Mutating an antibody against a Peptoniphilus DUF4406 protein

The target is a DUF4406 domain-containing protein from Peptoniphilus, or possibly one domain of it. Its binding site is mostly helical, with aromatic and aliphatic side chains among several glutamates.

The target sequence: MHKWIESELFNFILNYYEKTKKLPKVFLSGAITERITTYKKYFREAEQLFEEIGVEVYNPSEIDVKTPWDDAMEKTISELSSCDFMYILKNWENSKGVKIEIDKAKELNIPVFCQ

The starting binder, an antibody Fv: VH: QVQLVQSGAEVKKPGSSVKVSCKASGGSINDFRLSWVRQAPGQGLEWMGWIIPIQGIANYAQKFQGRVIITADESSNTAYMELNSLKSEDTAVYYCAKSPETYDPFRLFVNTGEFDIWGQGTMVTVSS VL: DIVLTQTPLSLPVSLGDQASISCRSSQSLRPRRANRRRHWYLQKPGQSPKLLIYKLSNRASGVPDRFSGSGSGTDFTLKISRVEAEDLGVYFCSQREHVFSLTFGAGTKLELK

Backbone model:
């Protein structure tokens, strides 16, 4: 019986380490445009948790907000292919960017976990 | 305050197995990570692995991979360490030790590595 | 793999002396993780190890303020301002590199001259 949804994530991390002797790399995904005043805080909080585990983090919230949306999306999609799993922050359901990233993760067979 | 009480000393022959128990009281084994550490006579401390009982996750040091099994039983509030294919160099005192309690699943998995409470130790002697 | 080199291995003292024990990691941790992953234990003769300092510089419950911890880079240090008889024993440093790894130093025996 799962008491914690996070157990699936932690088991993935353990299995990855047992197979490769390396920790996996996470792609953080979440609403940016829809939360323009607070989004960096939520990405940073998640980044800190994964860094505490030892997981390398790609944090797209560091992309300059002045970057045209299409250019930002192209960069984030390119970086996703170098990651081993995706972690989606809460309140993402209305984000076009997150939905595109989920579809790309499925295409790449990259596991997806939600906050 | 949590206390950890271990099973008694064991004398084993090479090639056999040993299973050491570690019973917690004053708190639930579901609230912390529990680790096993051994100390050969006159030697330093050697980490063997850990279990997070509520998450159902165990991890083992590479040296012991394939020989050690760490389990837990929630109903008896007890953790176990089983070491197989014993050799004379496995003669040691075996300790269980716990990390600080937490109810946050990330903090429970994230471990800074301190062991705040230790069992009394279990001497395992392997001799032919 | 990480190695913790603990020095000295034996530290003879008189009661009332200041004592200093060092631990050096073969691998530097990133600053935001290093301090939280470094700990010290005391093992008195015939006893289990006991947590002394956690997360570099925090004293565990019941540990006197004559004990202090510090460090930077690859090195971290335990200091005892005035050694008392109850402080004698073997001191171990430890470091956790990530969630699946933990290393102990070889130990430092604090003993009377």

Numbering runs sequentially along each chain and follows no antibody scheme. Binder residues are marked VH or VL. At the start, CDR-H2 lies near target W4 and F10, CDR-H3 reaches from there to target I53, CDR-L1 meets target E51 and E52, and CDR-L3 covers the area around target Y17.

All structures and outcomes here are computed, by predicting each complex and assessing its interface, and none is measured. Each step mutates the parent sequence, meaning the best design so far, and is compared with it.

1. Is the VH F106->W variant predicted to bind more or less tightly than the parent sequence? More tightly, and the mutation is kept. This CDR-H3 phenylalanine sits among target E6, L9, F10, L49, F50, I53 and Y87, a largely hydrophobic pocket. Tryptophan touches the same residues, so its larger ring probably fills that space more completely.

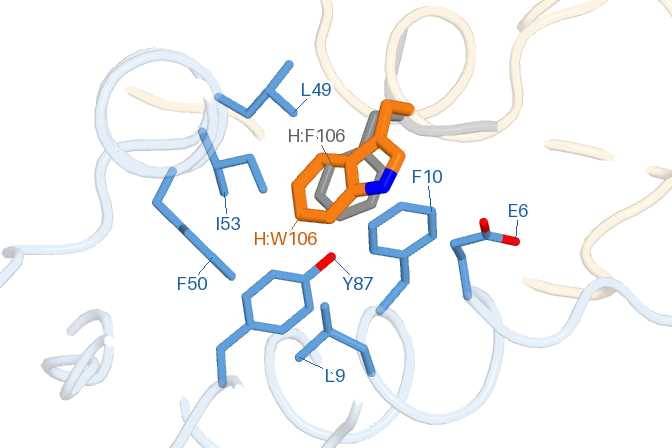
VH F106->W among target L9, F10, L49, F50, I53 and Y87, with the old side chain gray, the new one orange and target residues blue. Dashes in these pictures mark polar contacts in a single prediction; some don't hold up in repeat predictions, and the text doesn't count them.

2. True or false: VL H98->N changes predicted binding very little. False; binding weakens, and the parent sequence stays. The CDR-L3 histidine rests against target Y17 and L23, while the smaller asparagine reaches only L23. Losing the tyrosine contact may be the cost, although CDR-H2 also changes: VH Q55 gains hydrogen bonds, but both it and VH I57 leave target F10.

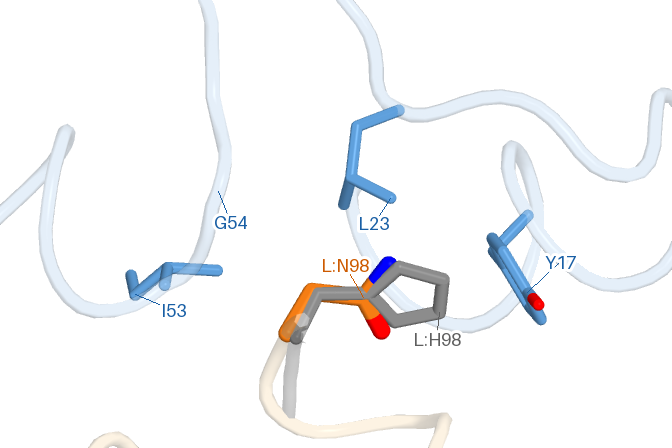
VL H98->N beside target Y17, L23, I53 and G54.

3. Can a variant with VH P105->K, VL H98->Y and VL F100->M out-bind the parent sequence? No, it is predicted to fall far short and is dropped. In the parent sequence, VH P105 lies against target W4 and E6, and both VL residues meet target Y17 and L23. The variant cannot be placed reliably on the target, so there are no new contacts to interpret, and no single mutation can be blamed.

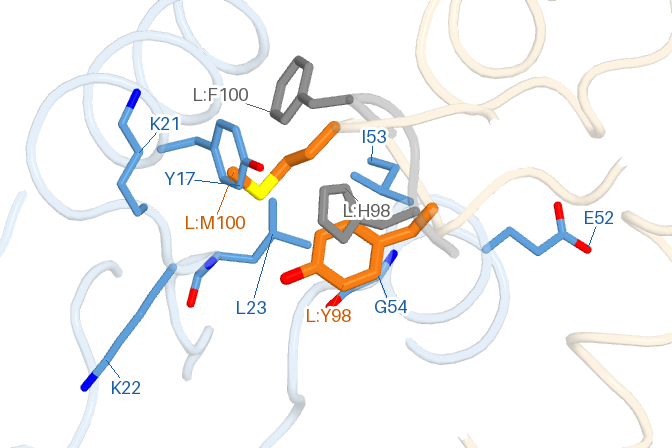
VL F100->M and VL H98->Y, overlaid on the parent sequence's pose, near target Y17, L23 and I53.

4. Do VH Q55->D, VL R37->L and VL H98->N together make predicted binding stronger or weaker? Much weaker, so none is kept. VH Q55 gives up target W4 and F10, with the aspartate only grazing target I5. VL R37 loses its hydrogen bonds to the backbone of target E51 and E52, and VL N98 again misses target Y17. The whole binder shifts, and new contacts, including a salt bridge from VH R107 to target E52, apparently cannot compensate.

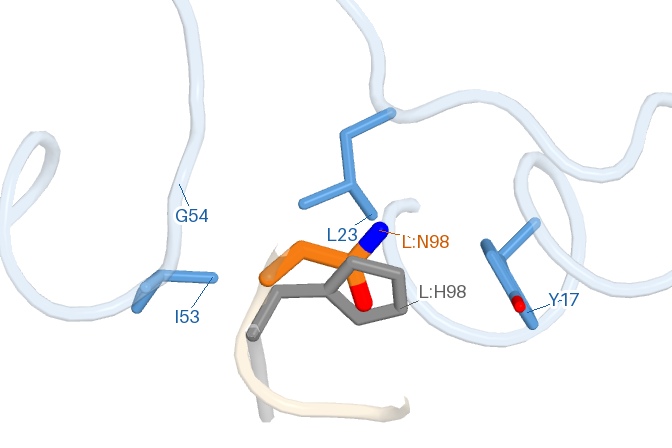
VL H98->N near target Y17, L23, I53 and G54.

5. True or false: VH D104->N leaves modelled binding much as it is. False; binding deteriorates sharply, and the aspartate stays. Neither side chain makes a lasting contact with the target, so direct contacts do not explain the result. Elsewhere, VH P105 loses target E6, and CDR-H2 loses contacts with target W4 and N11. The aspartate may help hold CDR-H3 in shape, but that is an inference.

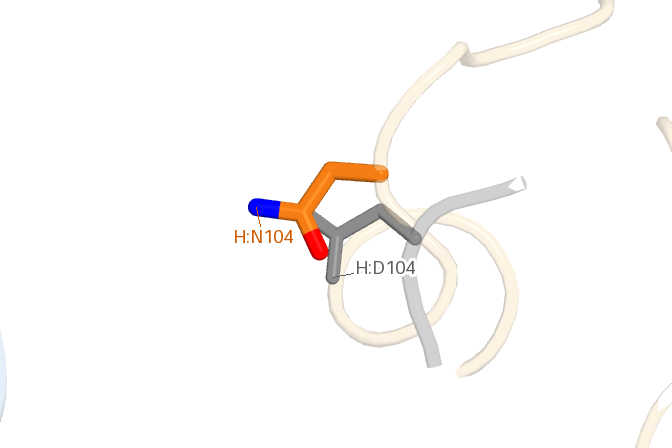
VH D104->N, with no target residue near enough to be drawn.

6. Can VH V110->A out-bind the parent sequence in the prediction? Yes, it can, and it is carried forward with VH W106. Valine and alanine both sit against target E52 and I53, so the contacts offer no clear reason. Perhaps a lone methyl group lets CDR-H3 settle against the helix more easily than a branched side chain does.

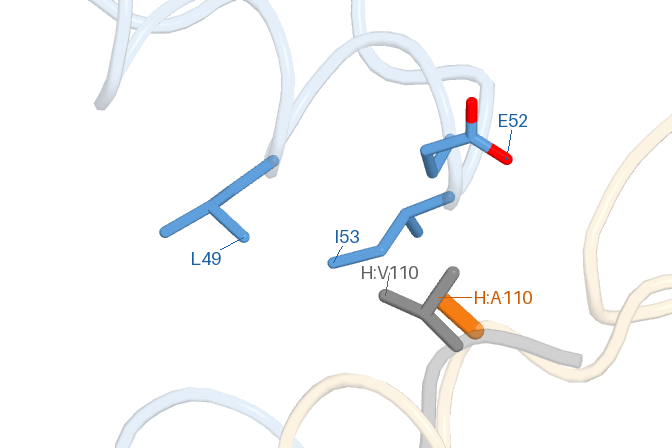
VH V110->A next to target L49, E52 and I53.

7. Should we expect VL H98->P to bind more or less tightly than the parent sequence? Less tightly, so it is set aside. Proline keeps neither of the histidine's contacts, target Y17 and L23, although neighboring VL V99 picks both up. VH A110 also loses target I53, and CDR-L1 loses polar contacts with target E51. Proline's rigid backbone may reshape the loop at a cost to the surrounding interface.

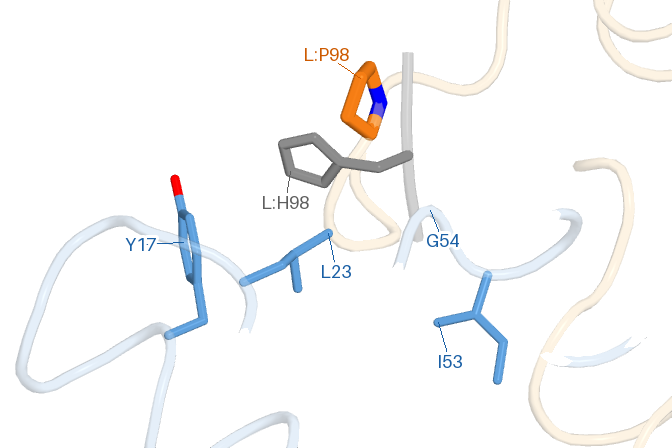
VL H98->P beside target Y17, L23, I53 and G54.

8. True or false: VL R37->L makes little difference to computed binding. False; binding declines, and the arginine stays. This CDR-L1 residue donates hydrogen bonds to the backbone of target E51 and E52, near a helix end where carbonyl oxygens tend to be exposed. Leucine's side chain has no donor and only brushes E52, which probably explains the loss.

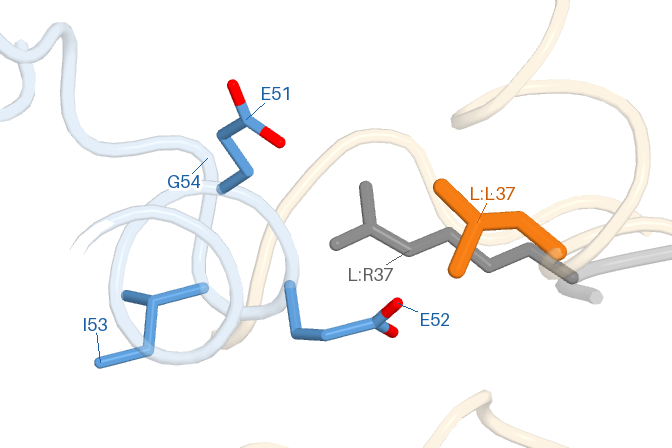
VL R37->L facing target E51, E52, I53 and G54.

9. Can VL F100->W beat the parent sequence? No, its predicted binding falls far short, and it is discarded. The CDR-L3 phenylalanine nestles among target I13, L14, Y17 and L23. Tryptophan loses I13, while VH W106 loses target E6 and Y87 and VL R33 loses its hydrogen bond to target E51. The larger ring seems to fit this patch poorly and disturb the rest of the interface.

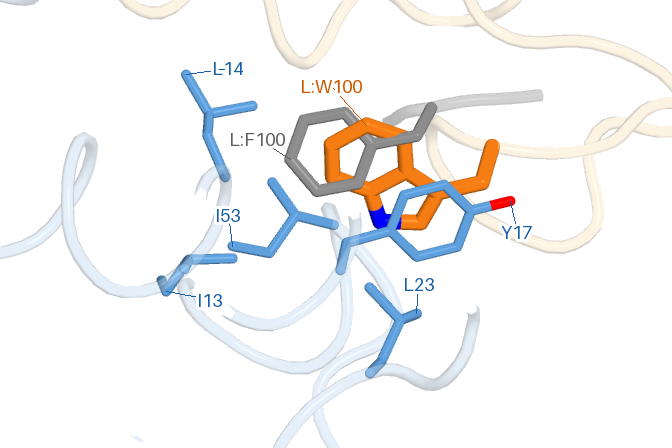
VL F100->W among target I13, L14, Y17, L23 and I53.

10. Is VL R37->K predicted to hold the target more or less firmly than the parent sequence? About as firmly, so the parent sequence stands. Lysine loses the hydrogen bond to the backbone of target E51 but keeps the one to E52 and still lies against that residue. Set beside the leucine result, this suggests that a long, positively charged donor is what matters here.

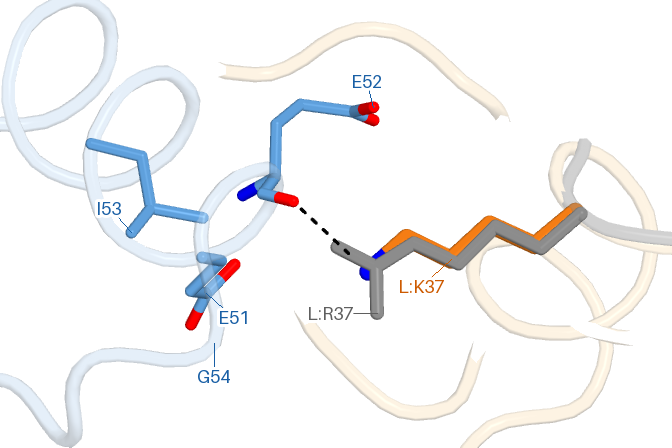
VL R37->K facing target E51, E52, I53 and G54.

11. True or false: VL F100->L hardly alters predicted binding. False; binding worsens, and phenylalanine remains. Leucine keeps target L14 and Y17 but no longer reaches I13 or L23, and contacts elsewhere are both gained and lost. With a larger and a smaller replacement each missing target I13, the patch appears to select for shape as well as hydrophobicity.

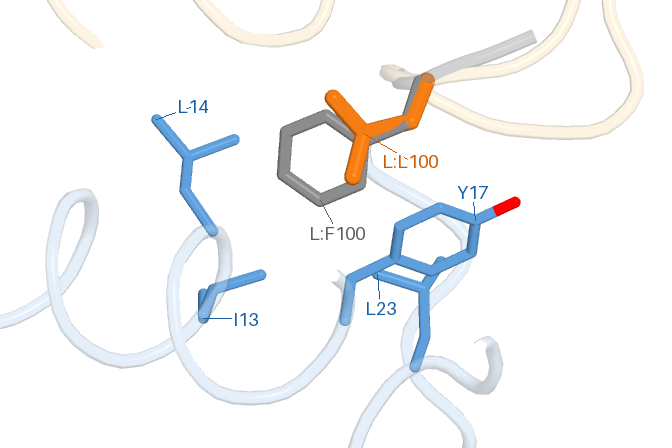
VL F100->L among target I13, L14, Y17 and L23.

12. Can VL R33->N out-bind the parent sequence? No, the prediction is about a tie, and the mutation is not adopted. The CDR-L1 arginine touches target E51 and hydrogen-bonds to its backbone, whereas asparagine rests against target E52. Either that bond contributes little or the new contact makes up for it.

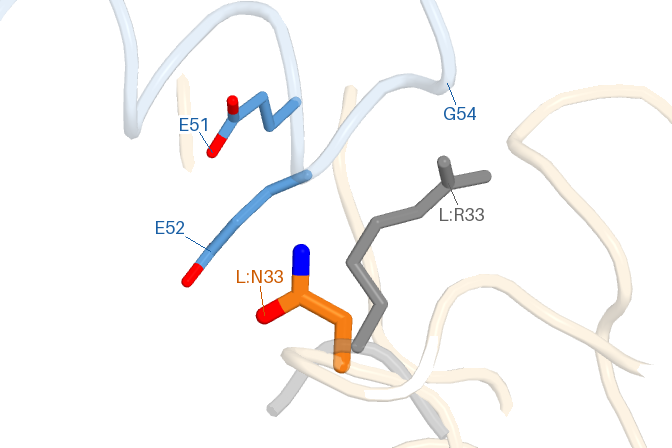
VL R33->N near target E51, E52 and G54.

13. Does VH N59->G raise or lower the expected affinity? Neither, to any clear degree, so the asparagine stays. It leans on target L14 from CDR-H2, and glycine leaves only a trace of that contact. The loop also trades contacts with target F10 for new ones with target W4, which suggests it has more than one comparable way to sit.

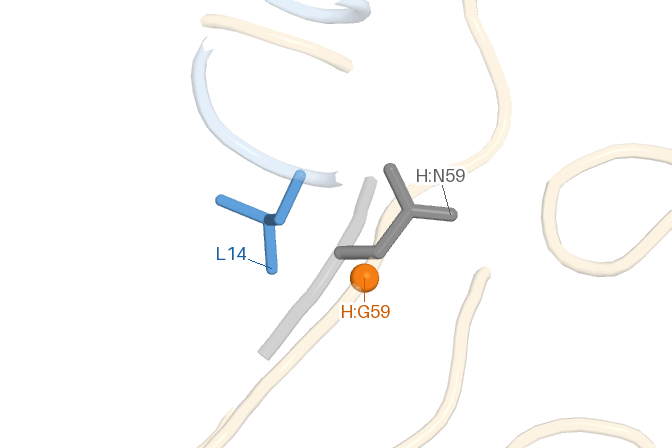
VH N59->G beside target L14.

14. True or false: VL R96->L, VL H98->N and VL V99->P together change predicted binding very little. False; binding improves, and all three enter the parent sequence. VL position 96 has no persistent target contact before or after. VL P99 still touches target I53 but loses valine's backbone hydrogen bond to it, as proline has no amide hydrogen. VL N98 now keeps target Y17 and gives up L23, the reverse of step 2. Elsewhere, VH W50 gains target L14 and VH N59 hydrogen-bonds to target E18, while VH I57 loses target F10 and N11. A reshaped CDR-L3 may be responsible, but no one mutation can take the credit.

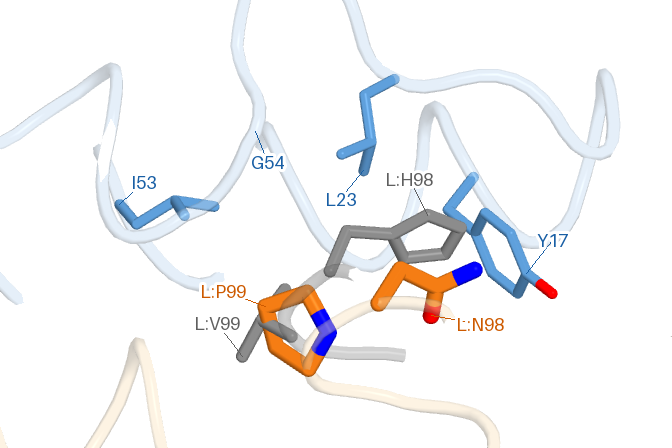
VL H98->N and VL V99->P beside target Y17, L23, I53 and G54.

15. Can VH Q55->N, VL R37->E and VL N98->G jointly out-bind the parent sequence? No, they fall short in the model and are dropped. VH N55 keeps target W4 but loses glutamine's hydrogen bond to target S7, and VL G98 only skims target Y17. VL E37 loses arginine's hydrogen bonds to the backbone of target E52 and I53. A negative charge is probably unwelcome near these target glutamates, though the three effects cannot be separated.

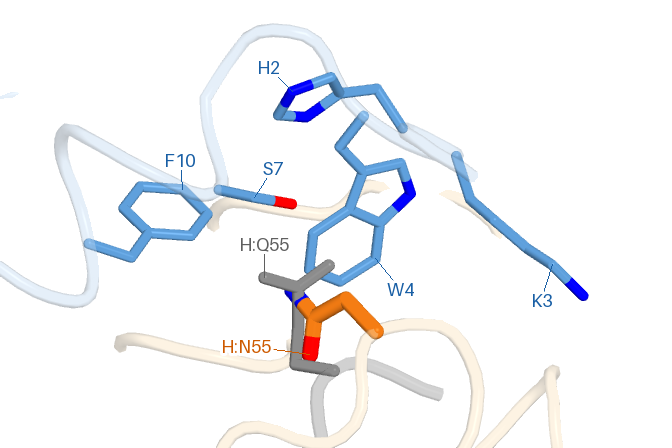
VH Q55->N near target H2, K3, W4, S7 and F10.

16. Is VH F109->W expected to bind more or less tightly than the parent sequence? Less tightly, so phenylalanine stays. It spans target F10, I13 and I53, linking the site's helices. Tryptophan keeps F10 but exchanges the others for target W4 and L14, and VH W106 loses target Y87. The bulkier ring seems unable to occupy the same spot.

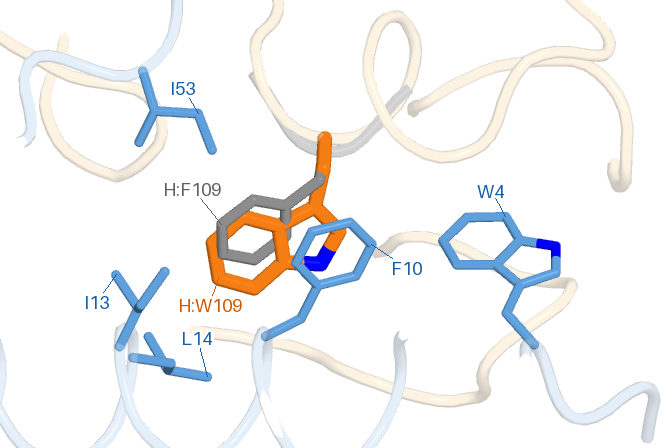
VH F109->W among target W4, F10, I13, L14 and I53.

The best design overall comes from step 14 and is predicted to bind far better than the start. It carries VH F106->W, VH V110->A, VL R96->L, VL H98->N and VL V99->P.

Its sequence: VH: QVQLVQSGAEVKKPGSSVKVSCKASGGSINDFRLSWVRQAPGQGLEWMGWIIPIQGIANYAQKFQGRVIITADESSNTAYMELNSLKSEDTAVYYCAKSPETYDPWRLFANTGEFDIWGQGTMVTVSS VL: DIVLTQTPLSLPVSLGDQASISCRSSQSLRPRRANRRRHWYLQKPGQSPKLLIYKLSNRASGVPDRFSGSGSGTDFTLKISRVEAEDLGVYFCSQLENPFSLTFGAGTKLELK

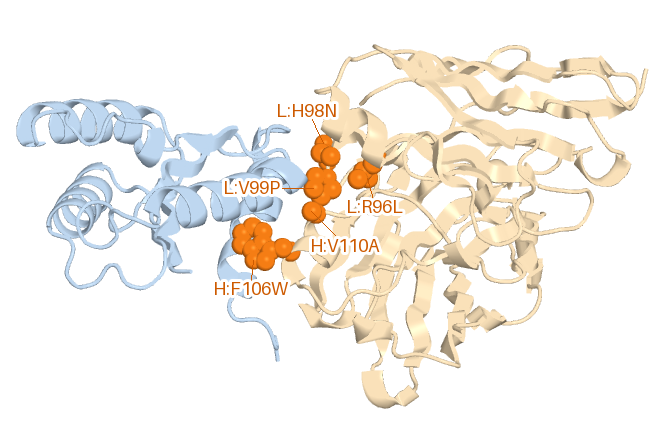
The final complex, with the target pale blue, the binder pale orange and the side chains that differ from the start as orange spheres.

The predictions favor a binder that covers this target's hydrophobic surface with aromatic rings of particular sizes. Tryptophan suits VH 106, in the pocket lined by target L9, F10, F50 and Y87. Phenylalanine suits VH 109 and VL 100, where it reaches target I13. Beside these rings, small alanine is preferred to valine at VH 110.

At the acidic edge, the predictions favor arginine or lysine at VL 37 to hydrogen-bond with the backbone of target E52, whose side chain forms a salt bridge with VL R36. In CDR-L3 they favor VL L96, N98 and P99 as a set, with VL 98 touching target Y17. VL 33 and VH 59 tolerate the replacements tried. The changes to avoid, on these predictions, are tryptophan at VH 109 or VL 100, leucine at VL 100 or VL 37, probably an acid at VL 37, asparagine or proline alone at VL 98, and asparagine in place of VH D104, which appears to matter even without a lasting hold on the target.